The target is an anti-sigma factor antagonist from Bacillota.

Target sequence: MSLEVSKKYQEEQNVWIIKPVGEVDIYTSEEFKTLLVQSIEEKKSDLIVDGENLDYIDSTGLGVLISALKKAKEYEKSISIINIKPSIKKLFELTSLNKVFTIKE

Starting nanobody, numbered sequentially along the chain: DVQLVESGGGLVQPGGSLRLSCAASGRIDDDYVMGWFRQAPGKEREFIGAIILAVDFTYYALSEKGRFTISRDNSKNTLYLQMNSLRPEDTAVYYCAASTDVLIFDPERVDYWGQGTLVTVSS

Here is the predicted structure of the unmutated complex.
Amino acid sequence: MSLEVSKKYQEEQNVWIIKPVGEVDIYTSEEFKTLLVQSIEEKKSDLIVDGENLDYIDSTGLGVLISALKKAKEYEKSISIINIKPSIKKLFELTSLNKVFTIKE
Amino acid sequence: DVQLVESGGGLVQPGGSLRLSCAASGRIDDDYVMGWFRQAPGKEREFIGAIILAVDFTYYALSEKGRFTISRDNSKNTLYLQMNSLRPEDTAVYYCAASTDVLIFDPERVDYWGQGTLVTVSS
Repeated sequence: MSLEVSKKYQEEQNVWIIKPVGEVDIYTSEEFKTLLVQSIEEKKSDLIVDGENLDYIDSTGLGVLISALKKAKEYEKSISIINIKPSIKKLFELTSLNKVFTIKE
Repeated sequence: DVQLVESGGGLVQPGGSLRLSCAASGRIDDDYVMGWFRQAPGKEREFIGAIILAVDFTYYALSEKGRFTISRDNSKNTLYLQMNSLRPEDTAVYYCAASTDVLIFDPERVDYWGQGTLVTVSS
């Protein structure tokens, strides 16, 4: 239903740490997309999505991550995903997106 | 709207190769995933594989054994399916699909289907 996102830039590694809290779905995805893309553009950085408090993500949310990855690749940067629930990890596996994003446990 | 037209189907002997084409008309942009399915007589449509246009990433059904390759010609807005080492069990109607949903392997999530092209593999 709702999504709150905290973010922290780690200057030494040139990486954004992004922590979504709640759900990424059709109602929250546009805001999340804007935040990710603008963060990458601002620092031309790698990005880590920390899913510790990510309760739900659907195909719309996967689309957001793909859009962010397209932007990161424009700067030769990458996106890593950590601390996601098994159900969310399965969505990456079903689409083979675990071959495109670095998934860490 | 998007229209998809498959071509290249026909009769081929076991062990042969065939390249199917899917011409897309209308607006296909980076928001789309495009893919291939097939349907053998009496069976449900079976996902073969897809390409995520935004990142130029191709993935295949888990059951795929590496005989099929998906590619695209951006200048002609055309999706290809190269099929090698064909077997009689590959006989089916082959469908091109497009969707804005990355879970395109679920046929309920396909936005546009082509009319299909028949491939018959027979000795």

All structures and binding changes here are computed predictions, not laboratory measurements.

## Mutant 1: F57A, V102A, F105W

In the starting nanobody, Phe57 in CDR2 rests on target Ser96, Lys99 and Val100. In CDR3, Val102 meets target Ser59, Leu62 and Ile66, and Phe105 meets target Leu94. Predicted affinity decreases sharply, and the mutant has no reliable placement. The two alanines probably remove too much nonpolar surface, though the bulky tryptophan may contribute.

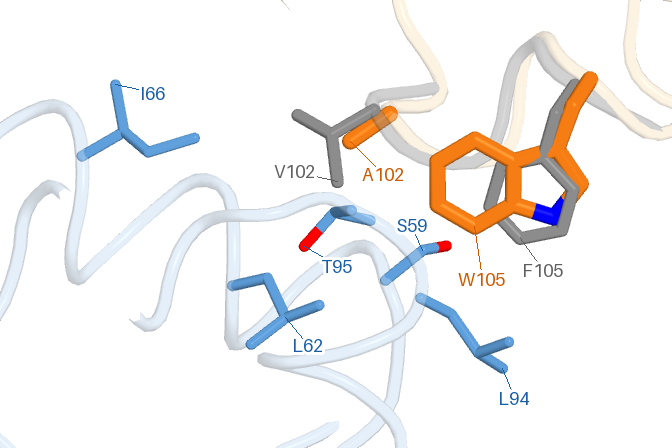
V102A and F105W, overlaid on the parent's pose near target Leu62, Ile66 and Leu94, with old side chains gray, new ones orange and target residues blue. Here and below, any dashes link polar atoms that lie close in one sampled model; the text follows the consensus of the predictions, so the two can differ.

## Mutant 2: V55I

Binder Val55 in CDR2 lies against Ile66, Leu69 and Lys70 on a target helix. The mutant is predicted to bind much more tightly and becomes the parent. Ile55 touches the same three residues, so its extra carbon probably fills the space between them better.

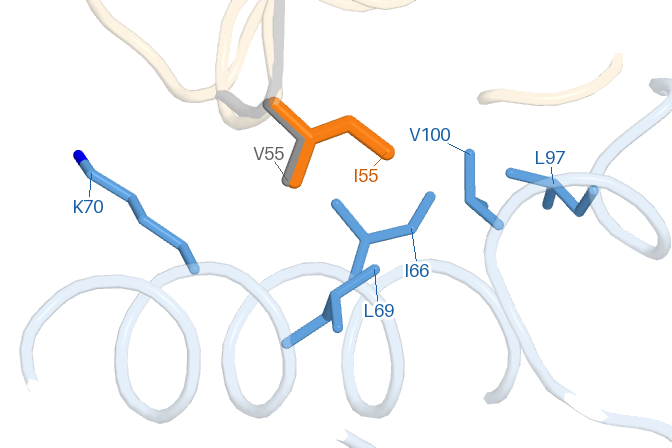
V55I beside target Ile66, Leu69 and Lys70.

## Mutant 3: F57L, D101E, L103G

The parent's Phe57 covers target Ser96, Leu97, Lys99 and Val100. Its Asp101 hydrogen-bonds to target Ser59, which binder Leu103 also touches. The result is a large predicted loss, with no dependable binding geometry. Removing a ring and a whole leucine side chain may weaken both loops' grip at once.

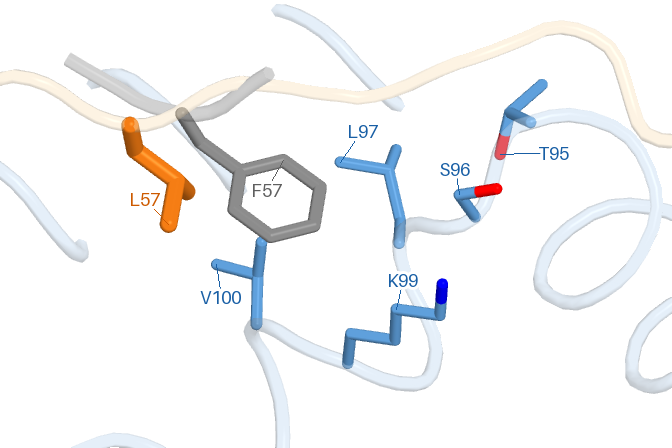
F57L near target Ser96, Leu97, Lys99 and Val100.

## Mutant 4: I52T, L103K, F105Y

Binder Ile52, Leu103 and Phe105 contact target Ile66, Ser59 and Leu94, respectively. The modelled interface deteriorates badly, leaving the new contacts uncertain. All three substitutions add polarity, which probably suits this largely nonpolar surface poorly.

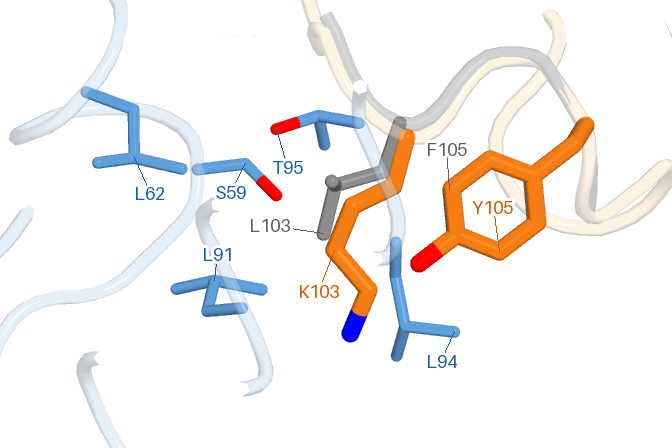
L103K and F105Y near target Ser59, Leu62 and Leu94.

## Mutant 5: D30P, D101G, V102L

Asp30 in CDR1 forms a salt bridge with target Lys70. Binder Asp101 hydrogen-bonds to target Ser59, while neighbouring Val102 sits against target Ser59, Leu62 and Ile66. This mutant is predicted to bind far more weakly and cannot be placed reliably. Losing two polar contacts could be responsible, as could crowding by leucine or altered loop shapes.

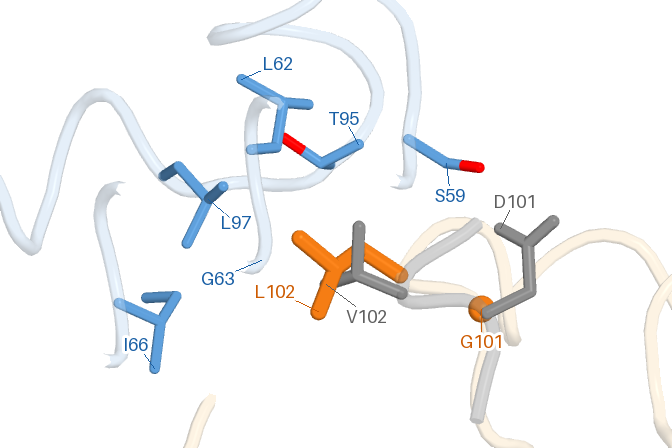
V102L and D101G near target Ser59, Leu62 and Ile66.

## Mutant 6: Y59L

Tyr59 in CDR2 leans on target Thr95. Predicted affinity decreases. Leu59 only grazes target Thr95 and Ser96, and a new contact between binder Ile55 and target Val100 does not compensate. Leucine seems to lack the reach of the aromatic ring.

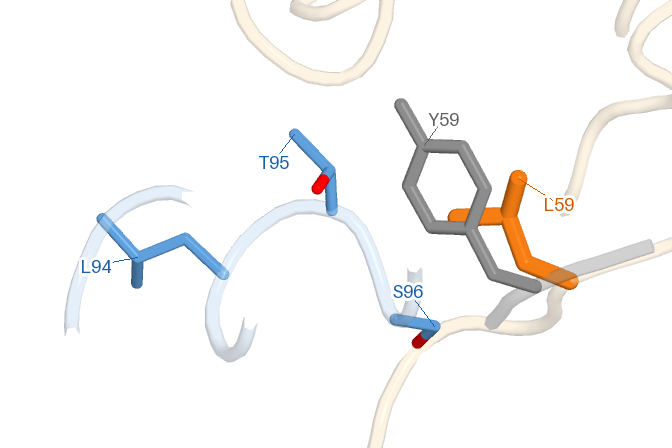
Y59L beside target Leu94, Thr95 and Ser96.

## Mutant 7: I55Y

Binder Ile55 fits against target Ile66, Leu69 and Lys70. Tyrosine brings a large predicted loss. It keeps target Leu69 and Lys70 but trades Ile66 for Lys73. Binder Ala54 gains a backbone hydrogen bond to target Lys70, and binder Leu103 reaches target Leu62, but binder Phe57 and Val102 lose target Lys99 and Ile66, respectively. The ring is probably too large and shifts the whole interface.

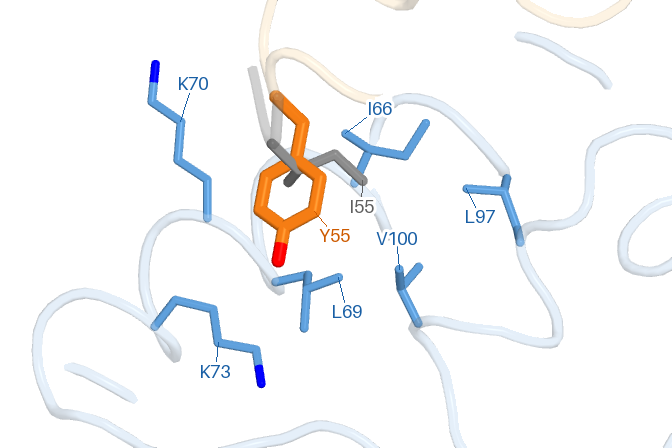
I55Y beside target Ile66, Leu69, Lys70 and Lys73.

## Mutant 8: D56G, F57H, E108R

Binder Asp56 and Glu108 make no lasting target contact, whereas Phe57 lies over target Ser96, Leu97, Lys99 and Val100. The modelled interface improves, and all three substitutions carry forward. His57 still packs against target Ser96, Leu97 and Val100, and adds hydrogen bonds to the backbone of Thr95 and Ser96. A ring that also satisfies backbone polar groups is a plausible explanation, although the other two substitutions may help through loop shape or charge.

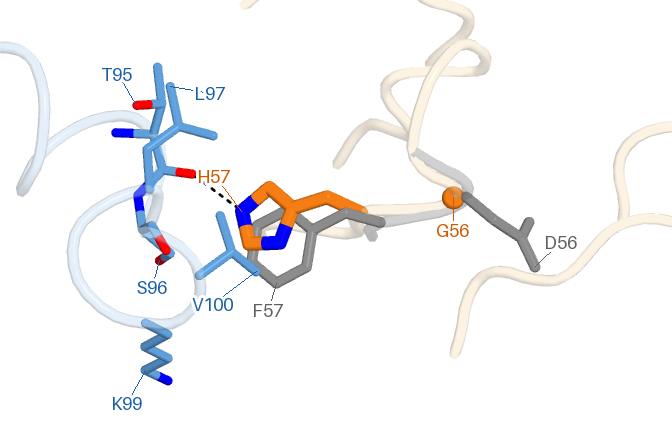
F57H and D56G near target Thr95, Ser96, Leu97 and Val100.

## Mutant 9: A54L, H57I, F105A

The parent's Ala54 just brushes target Ile66 and Lys70, its His57 bonds to the target backbone at Thr95 and Ser96, and its Phe105 covers target Leu94. Predicted affinity falls steeply. Leu54 now packs against target Ile66, Ser67 and Lys70, but binder Ile55 loses Lys70. Ile57 keeps only packing with target Ser96 and Val100, and Ala105 makes no stable contact. These losses probably outweigh what the leucine adds.

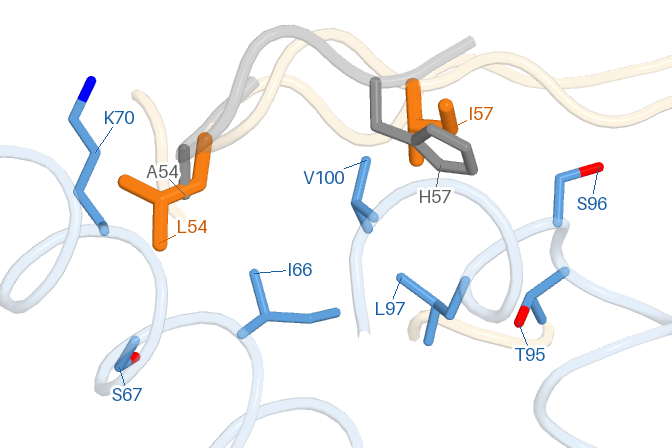
H57I and A54L near target Ile66, Lys70, Ser96 and Val100.

## Mutant 10: D101E

Binder Asp101 hydrogen-bonds to target Ser59. With glutamate, the nanobody is predicted to bind more weakly. The bond survives, binder Val102 and Leu103 add backbone bonds to the same serine, and the binder's own Leu62 meets target Leu94. Only the contact between binder Ile52 and target Leu97 disappears, so the contacts do not readily explain the result.

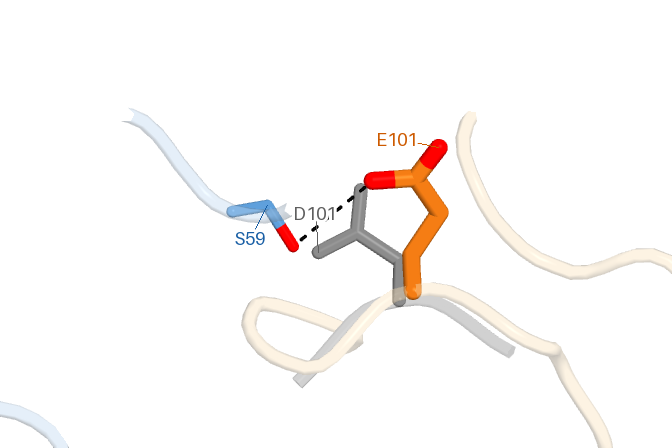
D101E beside target Ser59.

## Mutant 11: D29N, L103F, P107K

Binder Leu103 touches only target Ser59, and binder Asp29 and Pro107 have no consistent target partner. Predicted affinity increases, making this triple mutant the parent. Phe103 spans target Ser59, Leu62, Leu91 and Thr95. Its ring probably fills a nonpolar hollow that leucine leaves open, though this comparison cannot separate it from the two charge changes.

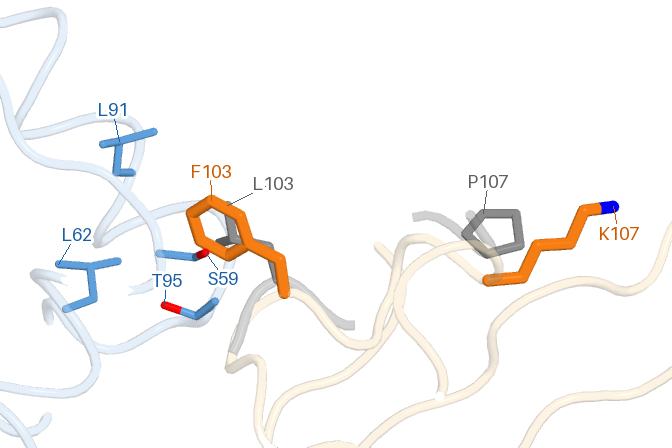
L103F and P107K with target Ser59, Leu62, Leu91 and Thr95.

## Mutant 12: Y59R

Binder Tyr59 rests on target Thr95. Replacing it with arginine gives a large predicted loss. Arg59 bonds to the backbone of target Leu94 and touches Ser96, while binder Ile55 and Val102 pick up target Val100 and Thr95, respectively. However, binder His57 loses its bond to target Thr95 and its packing with Ser96 and Leu97. Arginine appears to gain its contacts at the histidine's expense.

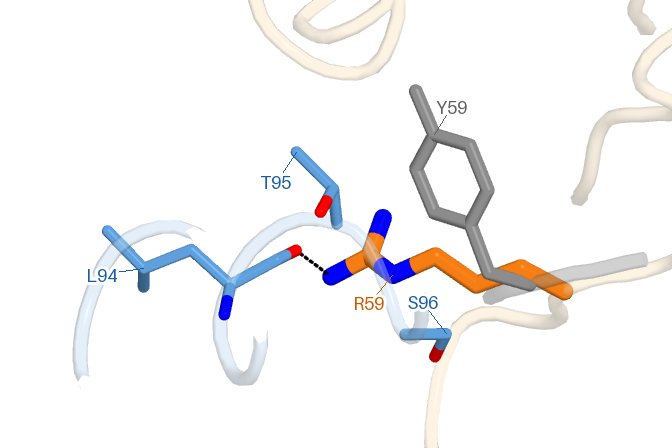
Y59R beside target Leu94, Thr95 and Ser96.

## Mutant 13: N29D, H57N, D111Q

Binder Asn29 and Asp111 do not steadily engage the target. His57 combines its two backbone bonds with packing against target Ser96, Leu97 and Val100. The modelled interface deteriorates. Asn57 retains both bonds but packs only against target Val100, although binder Tyr59 and Phe103 gain target Ser96 and Asp58, respectively. This suggests that the ring matters beyond its hydrogen bonds, but the other substitutions may contribute.

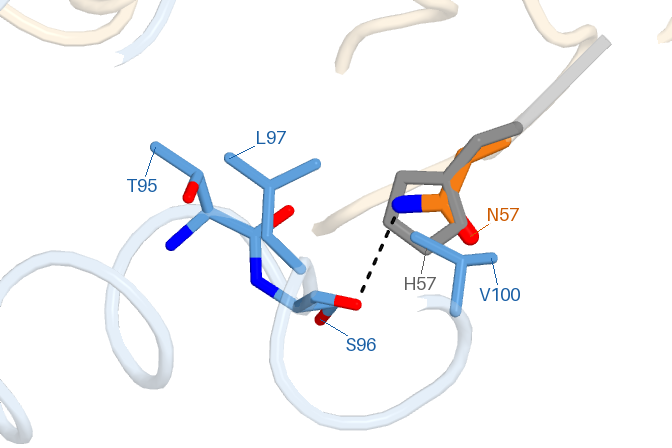
H57N beside target Thr95, Ser96, Leu97 and Val100.

## Mutant 14: H57R, F103L, F105M

In the parent, His57 engages target Thr95, Ser96, Leu97 and Val100, Phe103 spans target Ser59, Leu62, Leu91 and Thr95, and Phe105 meets target Leu94. The mutant is predicted to bind much more weakly. Arg57 keeps only target Val100, and Leu103 only target Ser59. Met105 still reaches target Leu94, but binder Ile55 loses target Lys70. The thinner contacts at binder positions 57 and 103 are the likeliest cause.

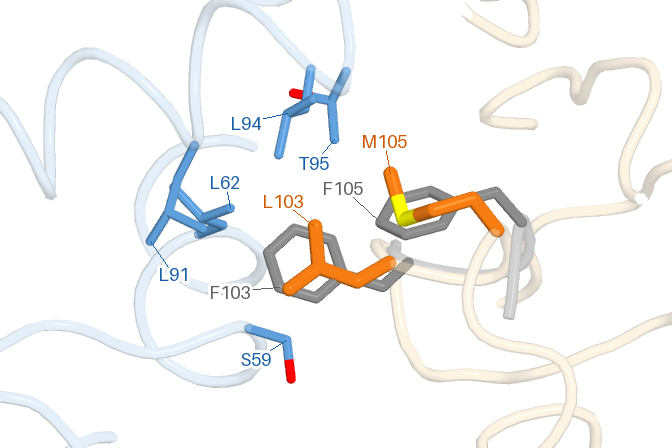
F103L and F105M near target Ser59, Leu62, Leu91 and Leu94.

## Mutant 15: H57S, F103H, F105D

The same three binder rings are replaced: His57 by the target's Ser96 loop, Phe103 against target Leu62 and Leu91, and Phe105 on target Leu94. Predicted affinity drops greatly, and no trustworthy complex emerges. Serine offers little packing surface, and burying polar groups against leucines, especially a charged aspartate, is probably costly.

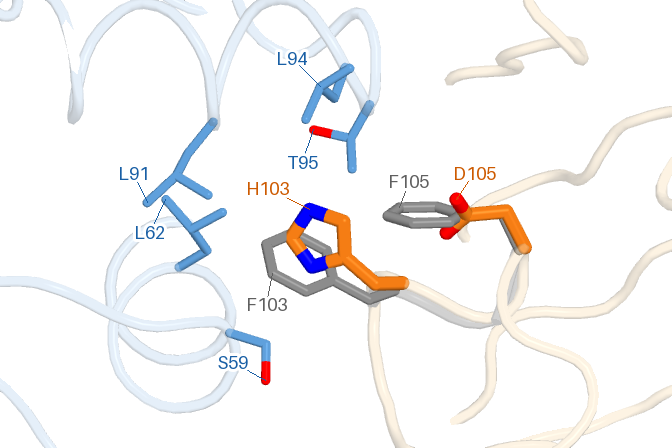
F103H and F105D near target Leu62, Leu91 and Leu94.

## Mutant 16: Y59H, F103L, F105I

Binder Tyr59 touches target Thr95, while binder Phe103 and Phe105 together cover target Ser59, Leu62, Leu91, Leu94 and Thr95. The outcome is a predicted loss. His59 keeps target Thr95 and adds a bond to its backbone, but Leu103 reaches only target Ser59, which binder Val102 lets go. Ile105 has no lasting contact. Hydrophobicity alone seems insufficient in CDR3 without the right reach and shape.

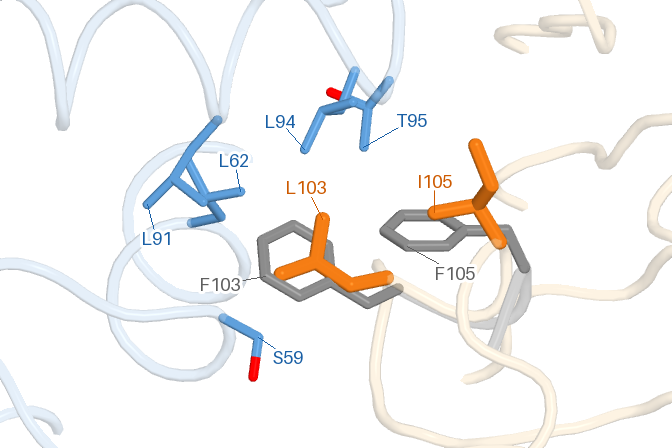
F103L and F105I near target Ser59, Leu91, Leu94 and Thr95.

## Mutant 17: I55L, D101S, R109L

Binder Ile55 contacts target Ile66, Leu69 and Lys70, and binder Asp101 and Arg109 both hydrogen-bond to target Ser59. The modelled interface deteriorates severely. Leu55 and Ser101 keep the same partners, and binder Val102 adds a backbone bond to target Ser59. Leu109 loses touch with the target, however, and binder His57 loses target Leu97. The missing arginine bond may matter, as may leucine's different branching at position 55.

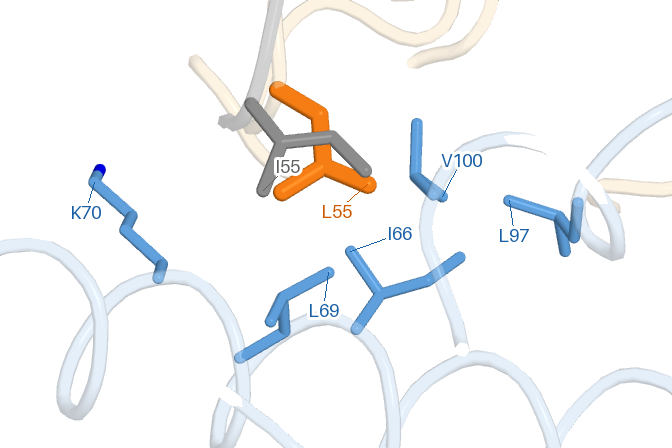
I55L beside target Ile66, Leu69 and Lys70.

## Mutant 18: F103S

Binder Phe103 sits among target Ser59, Leu62, Leu91 and Thr95. This single substitution causes a large predicted loss. Ser103 makes only glancing contact with target Ser59, which supports the idea that the ring's broad nonpolar packing is a main anchor.

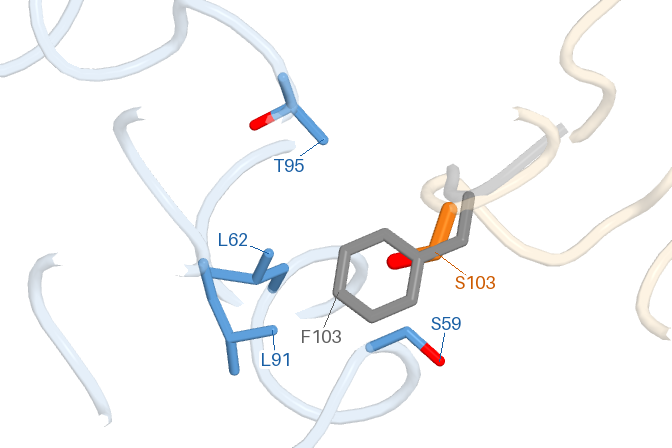
F103S beside target Ser59, Leu62, Leu91 and Thr95.

## The resulting design and what the target favors

The best design is mutant 11, which carries D29N, V55I, D56G, F57H, L103F, P107K and E108R. It is predicted to bind much more tightly than the starting nanobody, and its interface is modelled with confidence.

Final sequence: DVQLVESGGGLVQPGGSLRLSCAASGRINDDYVMGWFRQAPGKEREFIGAIILAIGHTYYALSEKGRFTISRDNSKNTLYLQMNSLRPEDTAVYYCAASTDVFIFDKRRVDYWGQGTLVTVSS

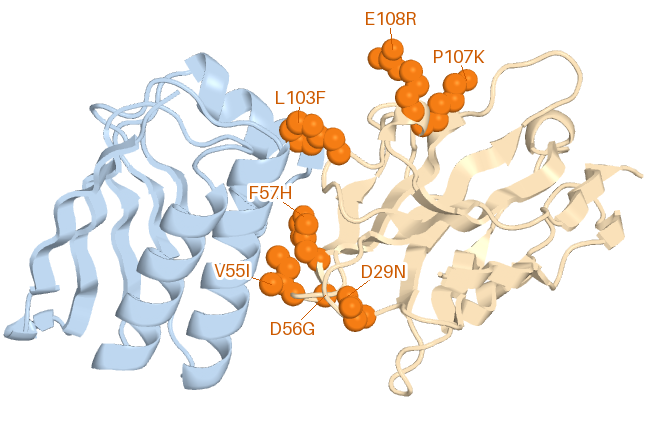
The final complex, with the target pale blue, the binder pale orange and side chains that differ from the start as orange spheres.

In CDR2, the predictions favor isoleucine at position 55, against target Ile66, Leu69 and Lys70, where both the smaller valine and the larger tyrosine fare much worse. Binder Ile52 supports this patch through target Ile66 and Leu97. Position 57 appears best served by histidine, which both packs and bonds to the backbone of target Thr95 and Ser96. Position 59 favors tyrosine on target Thr95 over leucine or arginine.

In CDR3, they favor phenylalanine at 103 to reach target Leu62, Leu91 and Thr95, with Val102 against target Leu62 and Ile66 and Phe105 on target Leu94. Around this nonpolar core, binder Asp101 and Arg109 hydrogen-bond to target Ser59, and binder Asp30 pairs with target Lys70. The preferences at binder positions 30, 52, 57, 102, 105 and 109 are less certain, because those positions change only in combinations.

The predictions argue against shrinking the nonpolar anchors or making them polar, against lengthening Asp101 to glutamate, and against large side chains that gain contacts by disturbing those of their neighbours.